The target was a GIY-YIG nuclease family protein from the Patescibacteria group, and the sequence used may represent a single domain of it. The site comprised a helical face, the loops following it and an adjoining strand, and the binder was an antibody Fv.

Target sequence: MYFVYLLQSEKDHQYYIGQTQDLSIRLEQHNAGTVRSTRHRTPFRLVGHETHPTRAEARWREYTLKRSAHQRKKFIEKLTHIPG

Starting Fv: VH: EVQLQESGPSLVKPSQTLSLTCSVTGDSITSNYWSWIRKFPGNKLEYMGYINAIGNTYYHPSLKSRISITRDTSKNQYYLQLNSVTTEDTATYYCARMPLPYWGQGTSVTVSS VL: DIVLTQSPATLSVTPGDSVSLSCRASQSVIMLLHWYQQKSHESPRLLIKYANQLVSGIPSRFSGSGSGTDFTLSINSVETEDFGMYFCQQRLGLPSTFGGGTKLEIK

Here is the predicted structure of the unmutated complex.
Amino acid sequence: MYFVYLLQSEKDHQYYIGQTQDLSIRLEQHNAGTVRSTRHRTPFRLVGHETHPTRAEARWREYTLKRSAHQRKKFIEKLTHIPG
Amino acid sequence: EVQLQESGPSLVKPSQTLSLTCSVTGDSITSNYWSWIRKFPGNKLEYMGYINAIGNTYYHPSLKSRISITRDTSKNQYYLQLNSVTTEDTATYYCARMPLPYWGQGTSVTVSS
Amino acid sequence: DIVLTQSPATLSVTPGDSVSLSCRASQSVIMLLHWYQQKSHESPRLLIKYANQLVSGIPSRFSGSGSGTDFTLSINSVETEDFGMYFCQQRLGLPSTFGGGTKLEIK
Repeated sequence: MYFVYLLQSEKDHQYYIGQTQDLSIRLEQHNAGTVRSTRHRTPFRLVGHETHPTRAEARWREYTLKRSAHQRKKFIEKLTHIPG
Repeated sequence: EVQLQESGPSLVKPSQTLSLTCSVTGDSITSNYWSWIRKFPGNKLEYMGYINAIGNTYYHPSLKSRISITRDTSKNQYYLQLNSVTTEDTATYYCARMPLPYWGQGTSVTVSS
Repeated sequence: DIVLTQSPATLSVTPGDSVSLSCRASQSVIMLLHWYQQKSHESPRLLIKYANQLVSGIPSRFSGSGSGTDFTLSINSVETEDFGMYFCQQRLGLPSTFGGGTKLEIK
């Protein structure tokens, strides 16, 4: 099982999208300040995630979300909405 | 072997600042993240906050107005300051490495006039 | 804050009994749920990380299970050294929180 996940920085309130096999470990790596691309923006909270059965599907979804503002906006809107 | 050791006063008067030091051996405080956790009378644990590998901090919202966690990388130490303490801050204070936890022995702090 | 509710508060057993301790989260913590043992006058000792991963050096009579909101720590054939307090911790939400604990005591 592979994860495409959305983080929000508690420092700048902006989002970060990533892909991982282990969401639990990856979130803690980010907040430890050991991930170069996010280390200056810590701490992060997990906003949400999607699951994919293969690494290739998750990497393609991540790639698409980073390249398409439309798809990224929809992903963020989906995950930031909390049904009451 | 990773070891953490708390040090500081065991008695602090109300309205004063509690200052504690965590001395770390066997690991660098520029890796992982480094926490302060306290255990109240009655066995309730509270995660107070942390300082991470690059010096960024997180604080429990209820403490944010009066807590500070800092470090000195040359001494491999990190510090807790808790301002304006009351008797409700009486607890055993632990320093701890995360996410792979090693805990210090804990230091008992009583806030009393 | 994510509230962790541990039950029972106290569990009285005879050495050799097998027991299960519950930790329930007020919202999903996925698998970021960890189990600690704390004996009198000692610091907490990590037993189980990420819900079900036994920590190196911890006896195999300890095991963890569950995901999401419901988690269990199991001890098969309790030994006299196992009596003490047991806490769960979640590290998904900010702030991280602990359960209120379960005291495992001799009957």

Residues are numbered sequentially along each chain, with H: marking the heavy chain, L: the light chain and no prefix the target. All structures were modelled, and every statement about binding rests on a computed assessment of the interface, not on measurement.

In the starting design, Glu28 formed a salt bridge with L:Arg91 and hydrogen bonds with H:Tyr33 and L:Tyr50. CDR-H2 lay along Asn31, Ala32 and the stretch from Arg39 to Pro43, while the light chain covered Ser24, Ile25, Arg45 and Leu46. This design was the initial template, and each mutant was built on and compared with the best design up to that point.

Changing H:asparagine 56 to glycine and L:arginine 91 to proline brought a large predicted loss. H:Asn56, in CDR-H2, had hydrogen-bonded to Thr42 and the Arg39 backbone, and L:Arg91, in CDR-L3, had neutralised Glu28. Neither replacement has a polar side chain to do this work, but the mutant could not be placed reliably, and the share of each substitution remained unknown.

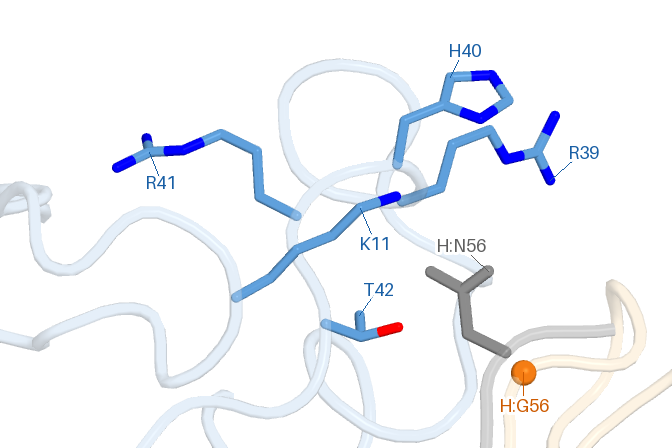
H:asparagine 56 to glycine near Arg39 and Thr42, with the old side chain gray, the new one orange and target residues blue. Dashes in these pictures mark polar contacts in a single prediction; the discussion ignores those that don't recur across predictions.

With H:asparagine 52 to tryptophan, H:alanine 53 to leucine and H:proline 99 to arginine, computed binding went down. H:Asn52 had hydrogen-bonded to Thr42 and the Asn31 backbone, H:Ala53 had made a main-chain hydrogen bond with Ala32, and H:Pro99, in CDR-H3, had rested on Glu28. No dependable pose emerged, though larger side chains may have crowded the close approach of CDR-H2.

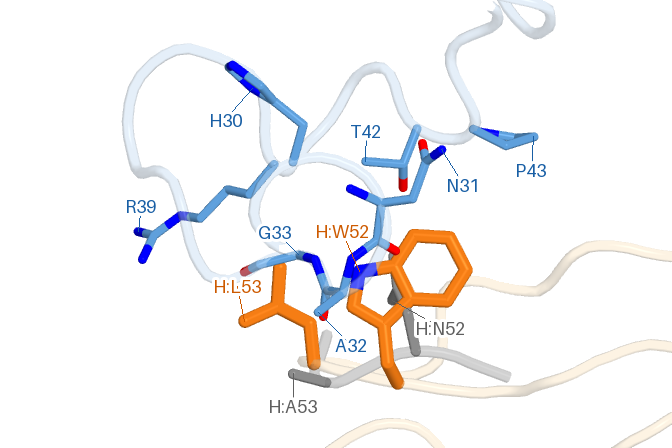
H:asparagine 52 to tryptophan and H:alanine 53 to leucine, overlaid on the template's pose near Asn31, Ala32 and Thr42.

Predicted affinity was far lower for a mutant combining H:isoleucine 54 to valine, H:proline 99 to tyrosine and L:leucine 94 to isoleucine. The original residues had packed against Arg39 and His40, Glu28, and Arg45, respectively. Tyrosine was the most drastic change in shape, but the uncertain model could not single it out.

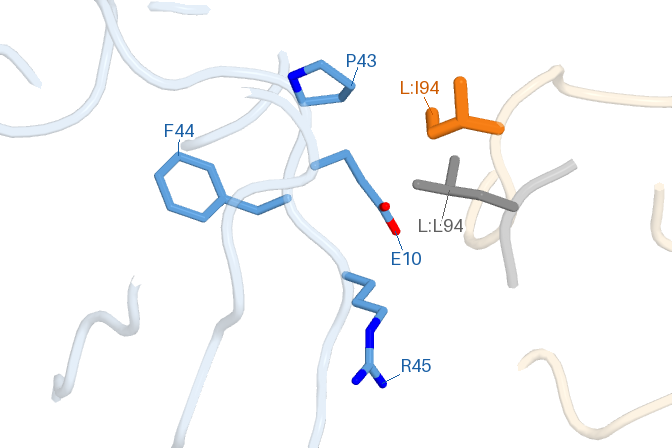
L:leucine 94 to isoleucine beside Pro43, Phe44 and Arg45.

The pairing of H:tyrosine 33 to phenylalanine with L:tyrosine 50 to arginine was expected to reduce affinity. It removed the hydroxyls that had bonded to Glu28, along with the CDR-L2 ring lying on Ser24 and Ile25. Arginine could in principle pair with glutamate, but no well-defined complex supported that possibility.

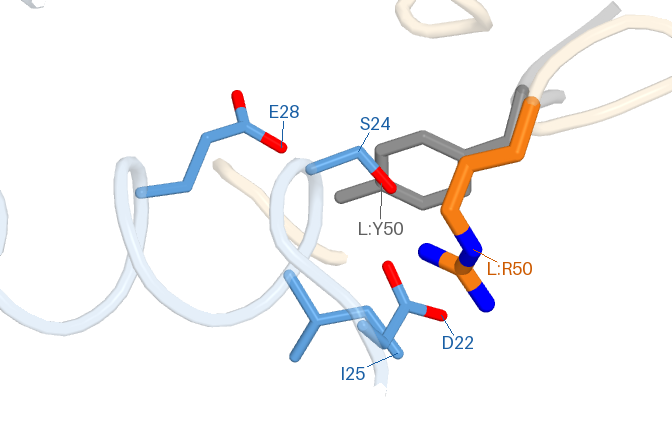
L:tyrosine 50 to arginine near Ser24, Ile25 and Glu28.

A mutant carrying H:asparagine 32 to tryptophan and H:alanine 53 to leucine ranked much lower. H:Asn32, in CDR-H1, had only grazed Ala32 and Thr34, whereas H:Ala53 lay backbone to backbone with Ala32. The binding mode became uncertain, as it had with the earlier leucine at H:53, suggesting limited room there, although leucine was never tested alone.

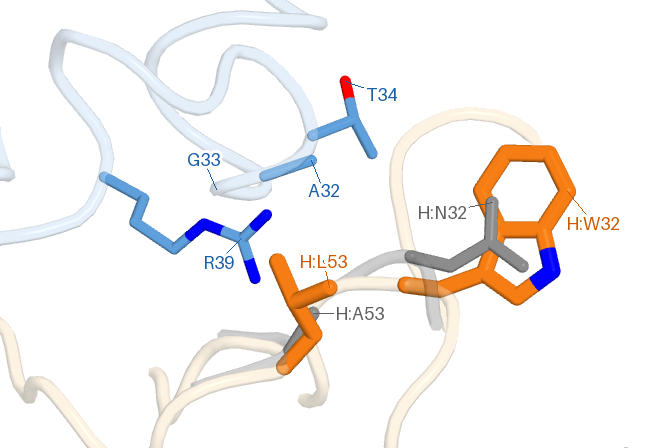
H:alanine 53 to leucine and H:asparagine 32 to tryptophan near Ala32, Gly33 and Thr34.

Substituting L:leucine 32 to asparagine and L:leucine 92 to valine gave a predicted gain. L:Leu32, in CDR-L1, had simply packed on Ser24 and Glu28. Asparagine stayed against Ser24, bonded to it through its own backbone and added a hydrogen bond to Glu28, so an amide plausibly suited this polar patch better. L:Val92 packed on Leu27 where leucine had met Leu46. Either change could have contributed, and both entered the template.

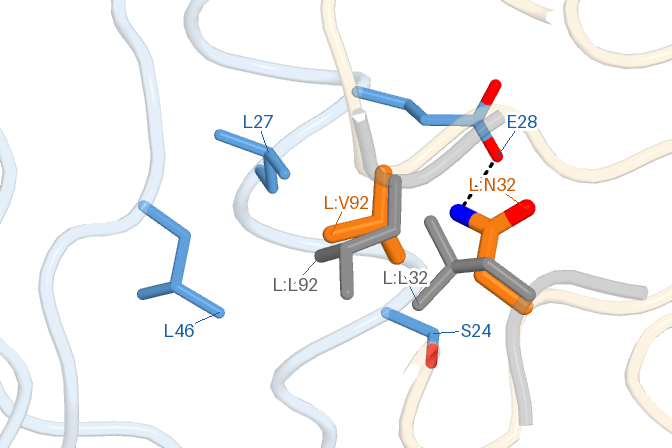
L:leucine 32 to asparagine and L:leucine 92 to valine among Ser24, Leu27, Glu28 and Leu46.

Computed binding fell sharply after H:asparagine 52 to lysine and H:tyrosine 58 to asparagine. The mutant's position was unresolved. Since H:Tyr58 had only brushed Pro43 in this template, the likelier cause was the loss of the short H:Asn52 amide linking Asn31 and Thr42.

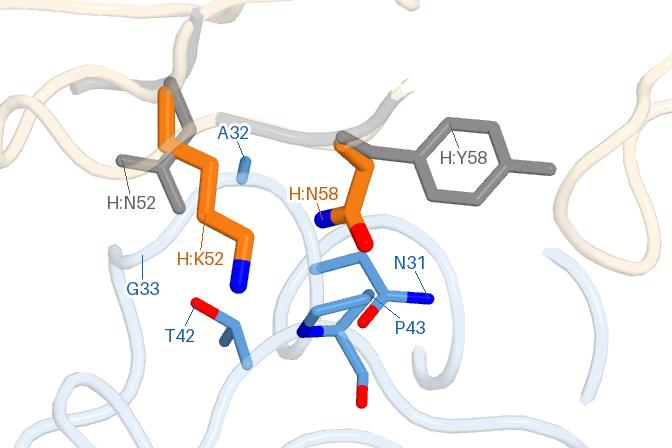
H:asparagine 52 to lysine and H:tyrosine 58 to asparagine, superimposed on the template's pose near Asn31, Thr42 and Pro43.

For H:isoleucine 54 to leucine with L:tyrosine 50 to glutamine, predicted affinity was lower. Leucine preserved the packing on Arg39. Glutamine hydrogen-bonded to Ser24 but gave up the tyrosine's packing on Ser24 and Ile25 and its bond to Glu28. This pointed to the value of a ring that both covers the helix and carries a hydroxyl to the carboxylate.

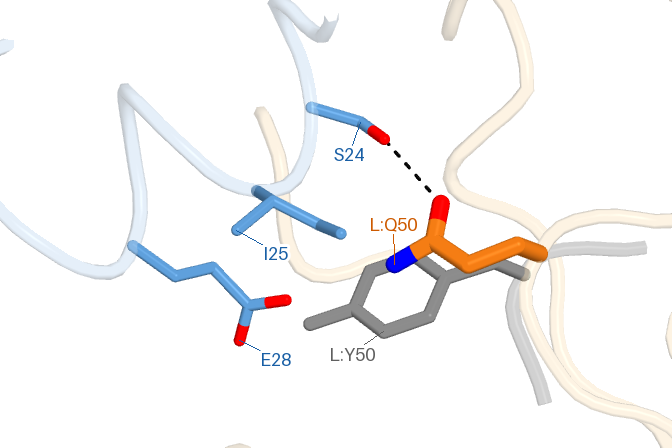
L:tyrosine 50 to glutamine beside Ser24, Ile25 and Glu28.

A large predicted loss followed H:proline 99 to isoleucine and L:methionine 31 to lysine. H:Pro99 had packed on Glu28, and L:Met31 had bonded to Ser24 through its backbone, which lysine could also have done. With no trustworthy pose, the contacts left this result unexplained.

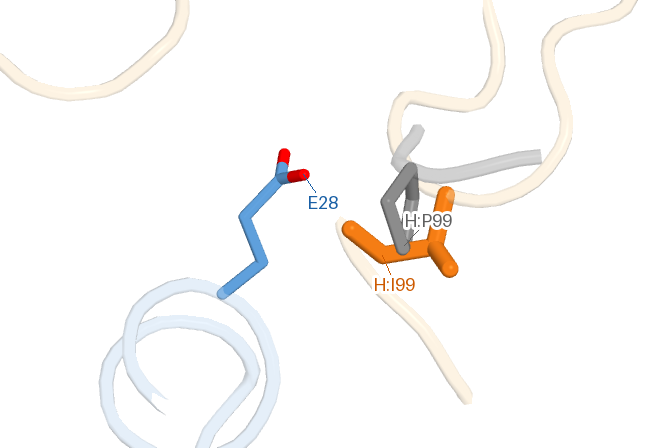
H:proline 99 to isoleucine, laid onto the template's pose beside Glu28.

Together, H:asparagine 52 to tyrosine, H:isoleucine 54 to threonine and L:leucine 94 to phenylalanine were expected to reduce affinity greatly. They altered the bonding to Asn31 and Thr42, the packing on Arg39 and the packing on Pro43, respectively, and left the complex poorly defined. Tryptophan, lysine and tyrosine at H:52 had now all accompanied predicted losses, consistent with a need for a compact polar residue, though none was isolated.

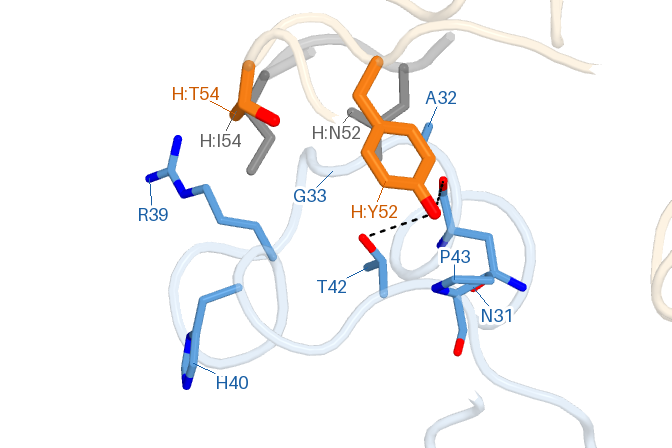
H:asparagine 52 to tyrosine and H:isoleucine 54 to threonine near Asn31, Arg39 and Thr42.

The mutant with H:isoleucine 54 to valine and L:leucine 94 to glutamine ranked higher. Valine kept the contact with Arg39, glutamine exchanged packing on Pro43 for a hydrogen bond to the Phe44 backbone, and H:Asn56 gained packing on Thr42. An amide can satisfy exposed main chain as leucine cannot, which may explain the predicted gain. Both substitutions were carried forward, and valine at H:54 now seemed an unlikely sole cause of its earlier predicted loss.

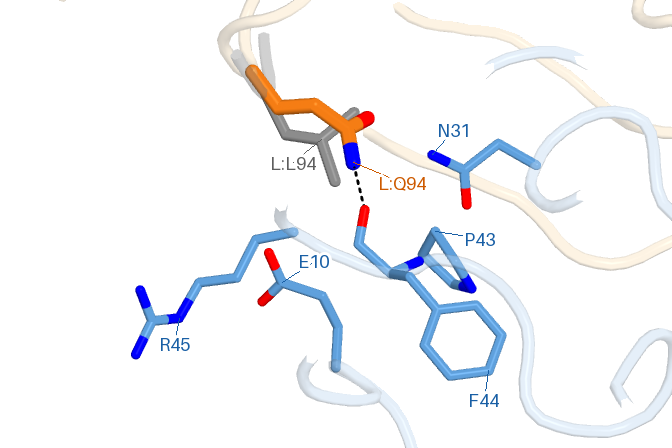
L:leucine 94 to glutamine near Pro43, Phe44 and Arg45.

Introducing H:asparagine 32 to aspartate and H:proline 99 to isoleucine sent computed binding steeply down. The former added a charge at the margin near Ala32 and Thr34, and the latter replaced the ring resting on Glu28 with a branched side chain. The model was too uncertain to show which mattered.

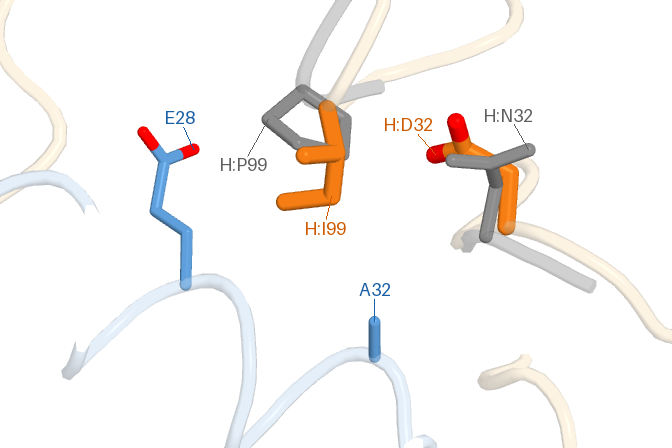
H:proline 99 to isoleucine and H:asparagine 32 to aspartate, overlaid on the template's pose near Glu28 and Ala32.

Predicted affinity was essentially unchanged by H:asparagine 32 to glycine and L:valine 29 to tryptophan. Glycine remained marginal to Ala32 and Thr34, while tryptophan reached Leu46 from a position that had scarcely met Ser24. H:Ala53 gained packing on Gly33, but L:Tyr50 lost its packing on Ser24. These shifts may have cancelled, and the template was retained.

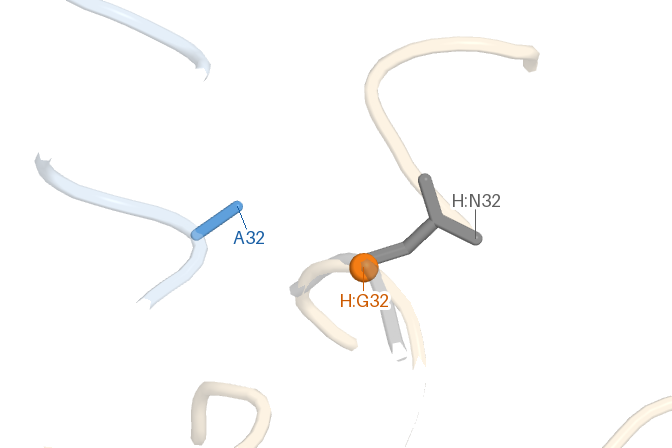
H:asparagine 32 to glycine beside Ala32.

Exchanging H:asparagine 56 to histidine and L:histidine 34 to phenylalanine left computed binding about level. H:His56 kept the asparagine's hydrogen bonds to Thr42 and its backbone, added one to Lys11 and packed on Lys11 and His40. L:34 stayed at the fringe of Glu28. Another hydrogen-bonding residue was thus accommodated at H:56, but its extra contacts brought no evident advantage, and neither change was kept.

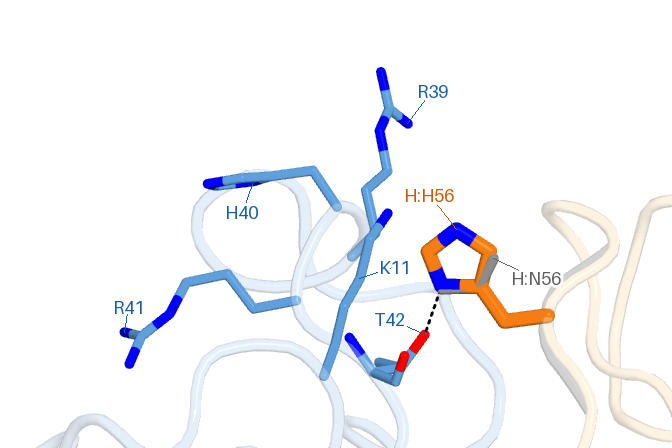
H:asparagine 56 to histidine near Lys11, His40 and Thr42.

The combination of H:asparagine 32 to aspartate, H:proline 99 to isoleucine and H:proline 101 to glycine was expected to enhance affinity. H:Ile99 packed on Glu28 as proline had, H:Asp32 lay lightly against Ala32, and H:Ala53 gained packing on Gly33. The same aspartate and isoleucine had produced a large predicted loss on this template, so H:Gly101 made the difference. Neither proline nor glycine there touched the target consistently, and the glycine perhaps freed CDR-H3 to accommodate isoleucine. All three substitutions were adopted.

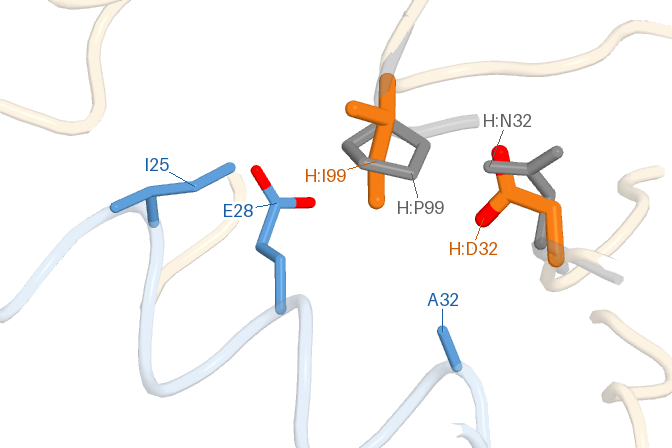
H:proline 99 to isoleucine and H:asparagine 32 to aspartate near Ile25, Glu28 and Ala32.

This mutant was the best overall, with a confidently modelled interface and a predicted affinity far above that of the starting design. It carried H:Asp32, H:Val54, H:Ile99, H:Gly101, L:Asn32, L:Val92 and L:Gln94.

Final Fv: VH: EVQLQESGPSLVKPSQTLSLTCSVTGDSITSDYWSWIRKFPGNKLEYMGYINAVGNTYYHPSLKSRISITRDTSKNQYYLQLNSVTTEDTATYYCARMILGYWGQGTSVTVSS VL: DIVLTQSPATLSVTPGDSVSLSCRASQSVIMNLHWYQQKSHESPRLLIKYANQLVSGIPSRFSGSGSGTDFTLSINSVETEDFGMYFCQQRVGQPSTFGGGTKLEIK

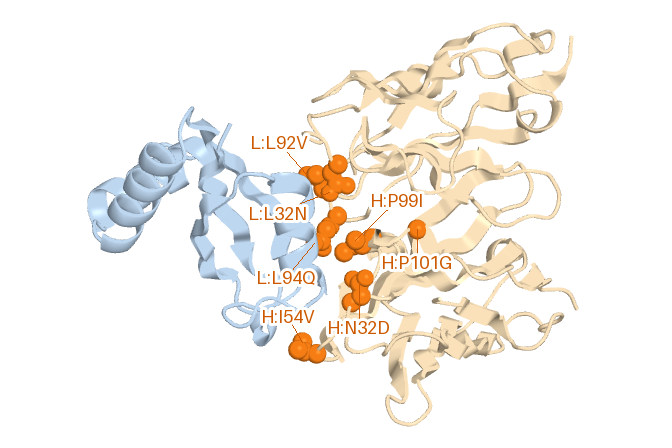
The final complex, with the target pale blue, the binder pale orange and side chains differing from the start shown as orange spheres.

Taken together, the predictions favored surrounding Glu28 with a positive charge at L:91, tyrosine hydroxyls at H:33 and L:50, and nonpolar packing at H:99. Along the same helix, they favored an aromatic ring at L:50 over Ser24 and Ile25, with asparagine at L:32 and the backbones of L:31 and L:32 bonding to Ser24. L:Ile30 supplied hydrophobic contact with Leu23 and His49. In CDR-H2, the preferred pattern was asparagine at H:52, a small residue at H:53 against Ala32 and Gly33, an aliphatic residue at H:54 on Arg39, a hydrogen-bonding partner for Thr42 at H:56 and tyrosine at H:58 on Pro43. Glutamine at L:94 suited the Phe44 backbone.

The models argued against bulk at H:52 and H:53, removing the polar partners of Glu28, and replacing H:Pro99 while H:Pro101 remained, although most of this evidence came from combined substitutions. Extra contacts at the rim did not in themselves raise predicted affinity.